Researcher: The target is a tRNA adenosine deaminase-associated protein from Actinospicaceae.

Target sequence: MRQLERTAMAPQADYLEFDDSLVDFAVAAYQEDGHWDAVGLPPHVAESLDAFLSALHQQVSEGPTIGLVGLGDEYFVAARPVGARVLLFLSDVAAAVDDRIAGDVLDRVDPGADPRELADGPIGDQDMFADLGLDPLELAFVCERLQREPEFGLGEAVGGIASRLGFGEQFAHAARRDEQADQWLDG

Starting minibinder: SEEEEELKELQEERSYLKSILDELDEEGEEGEEEKKIVKEEYFATLDKIYDFMFVYPDIFAALQ

Predicted structure:
């Protein structure tokens, strides 16, 4: 059990100003009656974890709901609401040094940690997709390969994850929208 | 197609190797050397699957 020191949150003064042009994709995928669909989210949802989760909660479905945000062609954040809990994953903890959404994830999954003192690589709920057929070893593998082979590409890596989960085509369609998504945040 | 069948075979191999890893995890430390070997094979199979997706991006779309 984590110590109750939530008032000693990580310093937040050093985050870079949010630049929505660095958002490579922001997608919500959901499954109803065994069928996946996906929609593009407005890029500003990547400004903070709270903005991301607020947008994702507007996509309430009977089956799994998964959010995927990619930034700077370097890292992604995944979120999955499960009941009253949200499973969270950050593909590269180094991003938490400069980017608020990544720092927010780190604060949630390892409160009080200093990202400069952690080893590079993923952090969070690495088993978040295990019941859907993507085990934690495969998720870690994708993140390690993304770092090892820059030509692999962030969109391709996350598209591979989406394909393995069963919504690869839907993800590719939703991620390529370069216009603002329709107003689906109204529930 | 030949590419679709190859991907299917790689996915079956991935699933088989994962089931072996799960069995070895249940055996504790006695299986650690064997688990390391199987894990390396699992990662090699994952490399091939994700290489396949990189080379043939439309095949994943067609199979889903």
């Amino acid at each position: 059990m984590r110590q109750l020191e939530r008032t000693a949150m990580a310093p937040q003064a050093d985050y870079l100003e949010f630049d929505d042009s660095l958002v490579d994709f922001a997608v919500a995928a959901y499954q109803e009656d065994g069928h996946w669909d996906a929609v593009g989210l407005p890029p500003h949802v990547a400004e903070s974890l709270d903005a991301f989760l607020s947008a994702l909660h507007q996509q309430v479905s009977e089956g799994p709901t998964i959010g995927l945000v990619g930034l700077g062609d370097e890292y992604f954040v995944a979120a999955r609401p499960v009941g009253a809990r949200v499973l969270l994953f950050l593909s590269d903890v180094a991003a938490a040094v400069d980017d608020r959404i990544a720092g927010d994830v780190l604060d949630r999954v390892d409160p009080g940690a200093d990202p400069r003192e952690l080893a590079d690589g993923p952090i969070g709920d690495q088993d978040m997709f295990a019941d859907l057929g993507l085990d934690p070893l495969e998720l870690a593998f994708v993140c390690e390969r993304l770092q090892r082979e820059p030509e692999f590409g962030l969109g391709e890596a996350v598209g591979g994850i989406a394909s393995r989960l069963g919504f690869g085509e839907q993800f590719a369609h939703a991620a390529r929208r370069d216009e603002q998504a329709d107003q689906w945040l109204d529930g | 197609s030949e590419e679709e069948e190859e991907l299917k075979e790689l996915q079956e191999e991935r699933s088989y190797l994962k089931s072996i890893l799960d069995e070895l995890d249940e055996e504790g430390e006695e299986g650690e050397e064997e688990k390391k070997i199987v894990k390396e094979e699992y990662f090699a199979t994952l490399d091939k699957i994700y290489d396949f997706m990189f080379v043939y991006p439309d095949i994943f779309a067609a199979l889903q």

Every structure and every effect on binding here comes from computation, not measurement.

The first round is Y42D. The binder's Y42, on its second helix, hydrogen-bonds to target D135 and lies against L137. How does the variant stack up against the starting design, our reference, in predicted binding?

Modeller: Far behind it. No reliable bound arrangement emerges. Aspartate probably cannot cover the target's L137 as the ring does, and it brings negative charge toward D135.

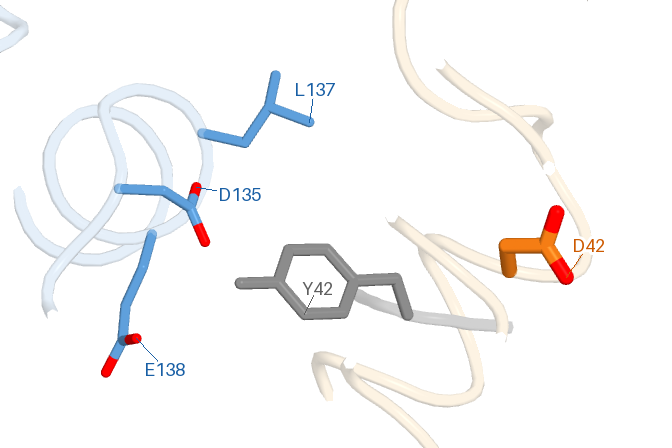
Y42D laid onto the earlier pose near target D135, L137 and E138, with the old side chain gray, the new one orange and target residues blue. These views use one predicted model apiece and draw its polar contacts as dashes; the text follows the consensus of the predictions, so the two can differ.

Researcher: Next is L46I+Y50F, on the same helix. L46 rests on target E138 and F141. Y50 hydrogen-bonds to E138 and touches F141, V142, F152 and G160. Is predicted binding gained or reduced?

Modeller: Sharply reduced, again without a trustworthy pose. Phenylalanine lacks the hydroxyl that bonds to target E138, and isoleucine branches nearer the backbone than leucine, so it may fit differently. Either could be responsible.

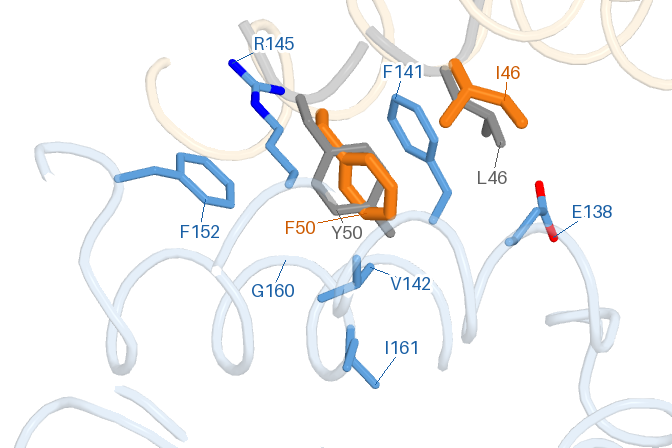
L46I+Y50F beside target E138, F141, V142 and G160.

Researcher: Is the binder improved by R14K+Y50F? R14, on its first helix, sits against the like-charged target R164, and Y50 bonds to target E138.

Modeller: It appears not; predicted binding worsens greatly. K14 forms a salt bridge with target E138 but stays near R164. F50 still touches target F141, V142 and G160 but loses E138, and binder D47 loses its hydrogen bond to the backbone at target R145. Both rounds with Y50F fare badly, which implicates the hydroxyl without isolating it.

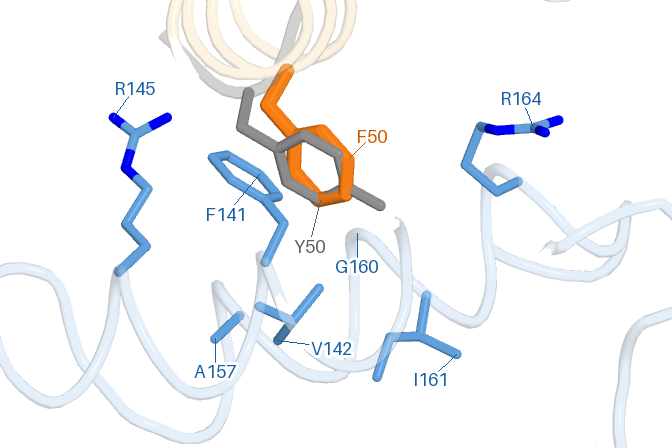
Y50F among target F141, V142, G160 and R164.

Researcher: Binder Q11 only grazes target R164, and M53 lies over target G160. Is Q11E+M53Y expected to increase affinity?

Modeller: No; essentially no change is expected. E11 makes a salt bridge with target R164, and Y53 reaches S163 as well as G160. An exposed ion pair may simply earn little in competition with water.

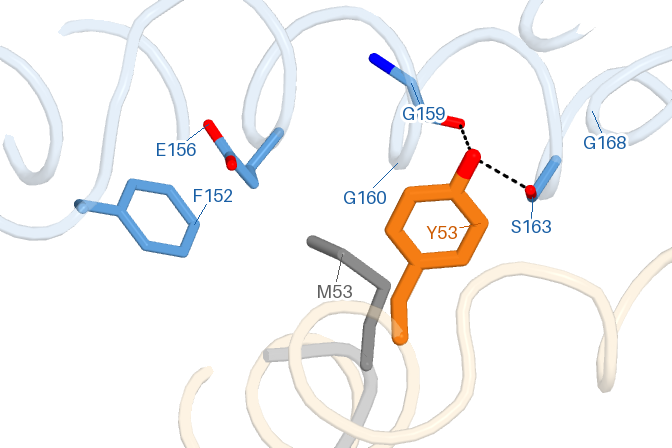
M53Y near target E156, G160 and S163.

Researcher: Should R14Q+F43Y be considered a downgrade? Binder R14 crowds target R164, while F43 leans on target L137 and F141.

Modeller: No, a predicted upgrade, and it becomes the reference. Q14 hydrogen-bonds to target E138 and R164. Y43 keeps the ring contacts and adds a hydrogen bond to the backbone of target L137. Relieved repulsion or the added hydroxyl could explain it, but the credit cannot be divided.

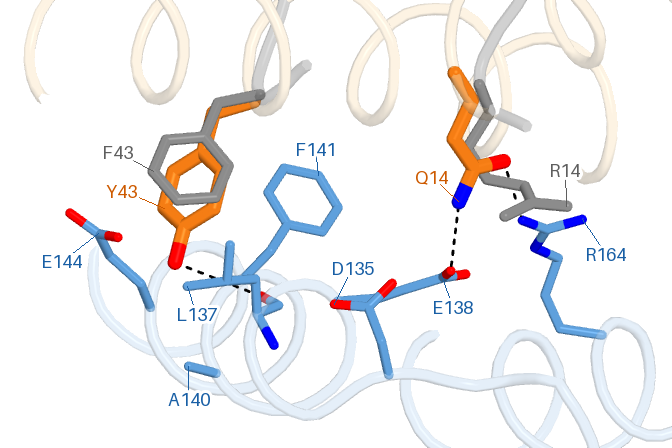
R14Q+F43Y with target L137, E138, F141 and R164.

Researcher: On the binder's third helix, F60 touches target S163 and R164, and A61 touches E169. Does F60W+A61E enhance predicted binding?

Modeller: No, it is about unaltered. Both keep their partners, though E61 now puts negative charge beside target E169. The bigger ring may add nothing, or the two effects may cancel.

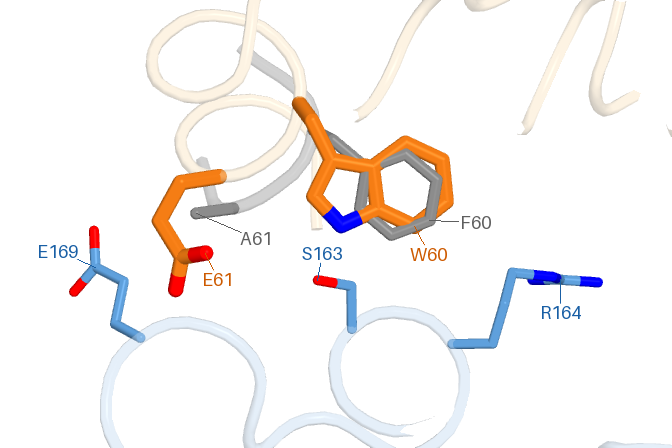
F60W+A61E beside target S163, R164 and E169.

Researcher: How does F60Y alone stack up against the reference, where that ring meets target S163 and R164?

Modeller: Ahead of it in predicted binding, so it is carried forward. Y60 stays on target S163 with no new hydrogen bond, and binder D47 now sits near the like-charged target E149. Those contacts do not explain the gain, though a hydroxyl might suit these polar surroundings.

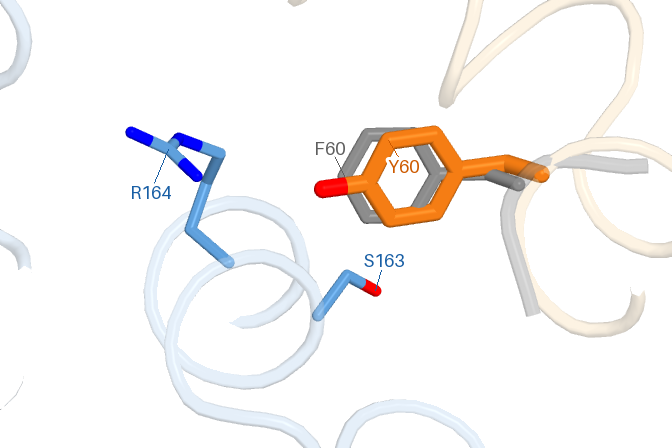
F60Y next to target S163 and R164.

Researcher: Binder Q14 now hydrogen-bonds to target E138, and D51 has a salt bridge with target R145. Is predicted binding gained or reduced with Q14M+D51G?

Modeller: Reduced. M14 rests against target R164 without that hydrogen bond, G51 scarcely reaches R145, and binder D47 loses its salt bridge with target R148. Weaker pairing with the arginines is a plausible cause, as is glycine loosening the helix, but methionine may contribute.

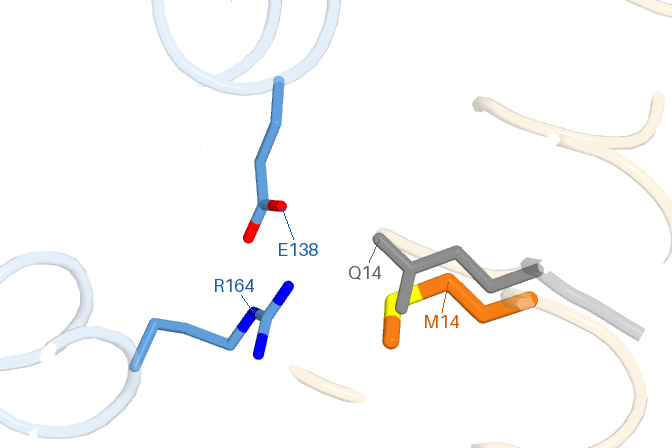
Q14M near target E138 and R164.

Researcher: Is the binder improved by Q14E+K18H? Both are on its first helix, Q14 bonding to target E138 and K18 lying against target D135.

Modeller: It appears not; predicted binding hardly moves. E14 pairs with target R164 but is close to the negative E138. H18 hydrogen-bonds to target D135, while binder Y42 loses its own bond there. These look like even trades.

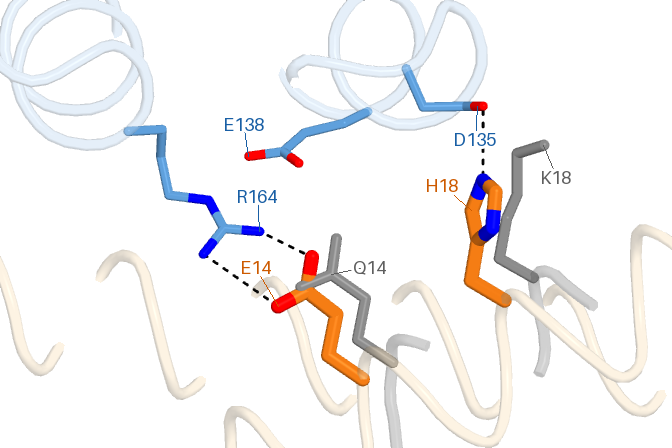
Q14E+K18H with target D135, E138 and R164.

Researcher: Is D47E+M53I expected to increase affinity? Binder D47 touches target F141, forms salt bridges with R145 and R148, has a backbone hydrogen bond with R145 and lies near E149. M53 contacts target G160 and R164.

Modeller: Yes, an increase is expected, making this the reference. E47 lies along target F141 and R145, keeping the R145 salt bridge but losing the backbone bond and R148. I53 contacts target S163 and R164. Binder I49 now touches R164 too and Y60 hydrogen-bonds to it, although Y43 leaves target L137. Closer enclosure of R164 may be the benefit, but neither mutation is seen alone.

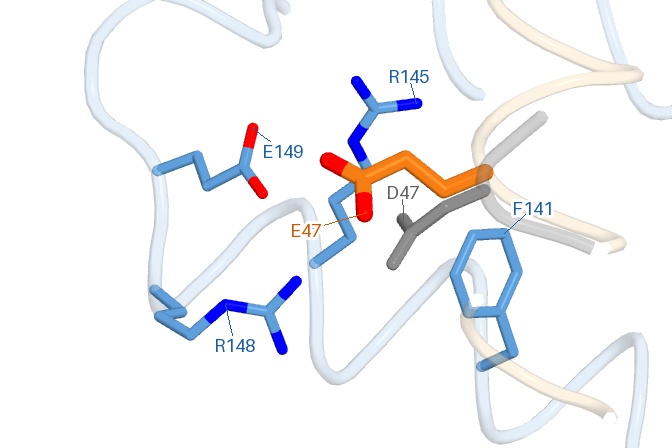
D47E beside target F141, R145, R148 and E149.

Researcher: Binder F54, late in the second helix, rests on target E156. Would F54Q be a downgrade?

Modeller: No, it is predicted to be a lateral move. Q54 touches the same residue, suggesting that this contact does not need an aromatic ring.

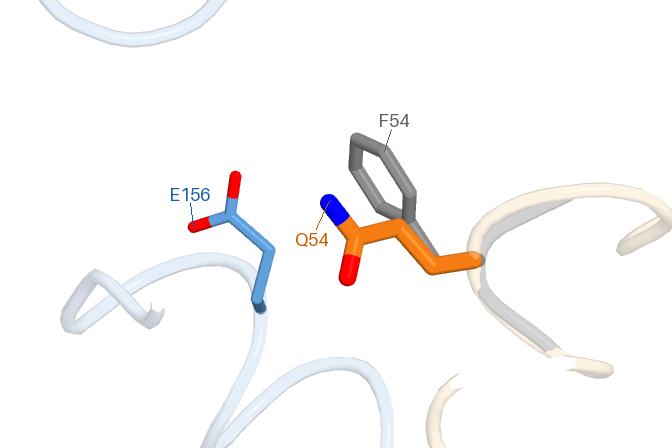
F54Q next to target E156.

Researcher: Does Y43L+Y50E enhance predicted binding? Binder Y43 sits on target F141. Y50 bonds to target E138 and touches F141, V142, G160 and R164.

Modeller: No, it reduces it severely. L43 still meets target F141. E50 makes salt bridges with target R145 and R164 but gives up E138, F141, V142 and G160. Nearby, binder K18 gains a salt bridge with target D135, Y42 switches its hydrogen bond from D135 to E138, and Q14 and I49 lose their links to R164. New ion pairs probably cannot replace a well-seated tyrosine, though Y43L may share the cost.

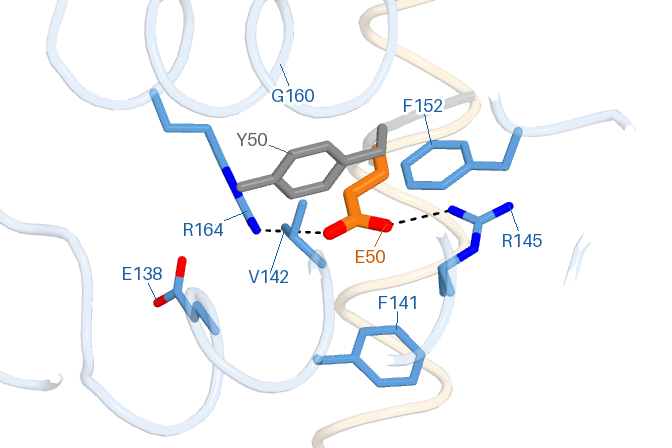
Y50E among target E138, F141, V142, R145 and R164.

Researcher: Binder I49 lies against target R164. How does I49L stack up against the reference?

Modeller: Roughly level in predicted binding. L49 keeps the contact, so either shape seems able to cover the nonpolar stretch of that arginine.

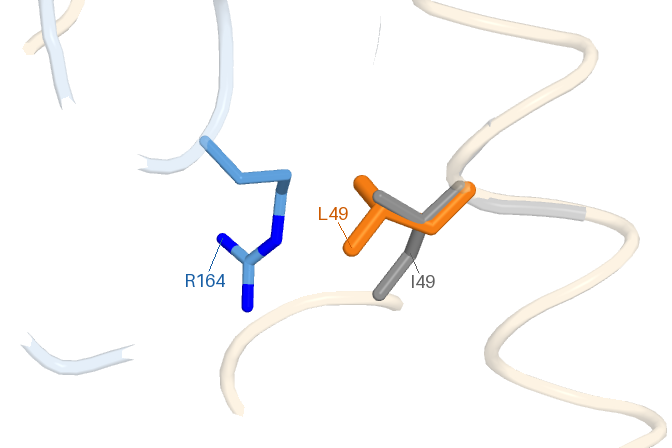
I49L beside target R164.

Researcher: Neither E9 on the binder's first helix nor K36 on its second has a lasting target contact. Is predicted binding gained or reduced with E9A+K36E?

Modeller: Neither; it is about unchanged. Binder Y43 regains target L137, but the new side chains also stay clear of the target, which is probably why they matter little.

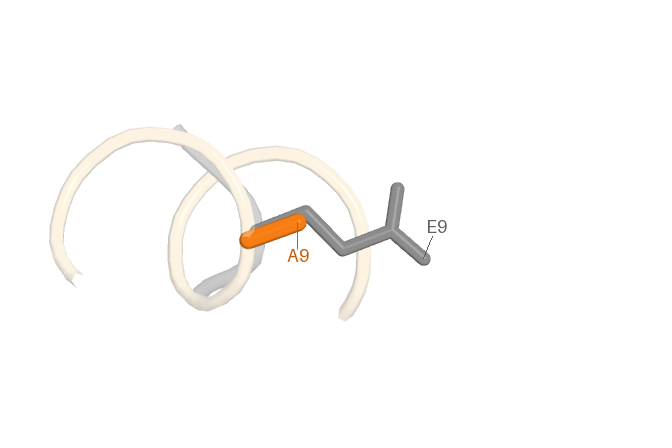
E9A, with no target residue close enough to be drawn.

Researcher: Is the binder improved by Q14R? This restores the starting residue where Q14 hydrogen-bonds to target E138 and R164.

Modeller: It appears not; predicted binding stays much the same. R14 loses both bonds and faces the positive target R164, which also parts from binder I49 and Y60. Possibly in compensation, binder K39 and Y43 gain contact with target L137, and Y42 with D135. Glutamine thus seems dispensable here, which cautions against crediting it for the earlier R14Q+F43Y gain.

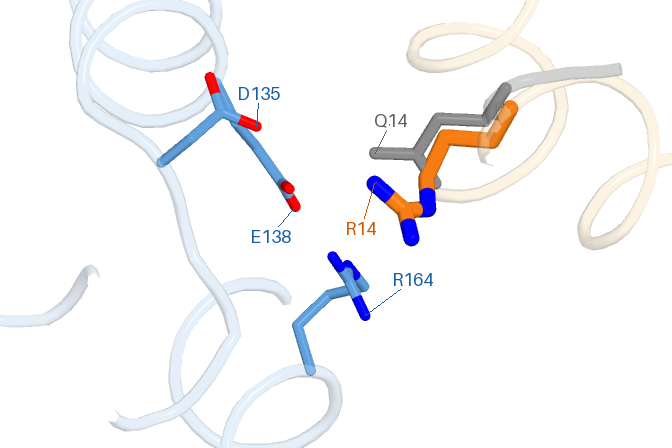
Q14R near target D135, E138 and R164.

Researcher: Which design is best overall?

Modeller: The one carrying R14Q+F43Y+D47E+M53I+F60Y. It is predicted to bind far better than the start, with a confidently modelled interface.

Final sequence: SEEEEELKELQEEQSYLKSILDELDEEGEEGEEEKKIVKEEYYATLEKIYDFIFVYPDIYAALQ

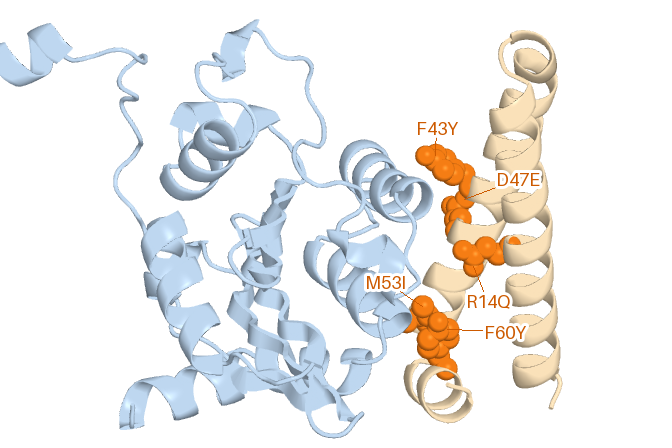
The final complex, with the target pale blue, the binder pale orange and side chains that differ from the start as orange spheres.

Researcher: What does this target want from a binder?

Modeller: The predictions favor a helix that covers target L137, F141 and V142 with aromatic and aliphatic side chains while hydrogen-bonding to the neighbouring acids. Binder Y42 does this at target L137 and D135, and Y50 at F141, V142 and E138, with Y43 and L46 also covering F141. They also favor acids at binder 47 and 51 facing target R145, and I53 and Y60 around target S163 and R164. Among these, only F60Y shows a gain on its own.

Binder 49 accepts isoleucine or leucine, 54 phenylalanine or glutamine, and 14 glutamine or arginine. The predictions argue against aspartate at 42 and, less directly because other mutations came along, against replacing Y50 or putting glycine at 51. Above all, avoid trading a well-placed tyrosine for charge, since extra salt bridges do not reliably improve modelled binding to this surface.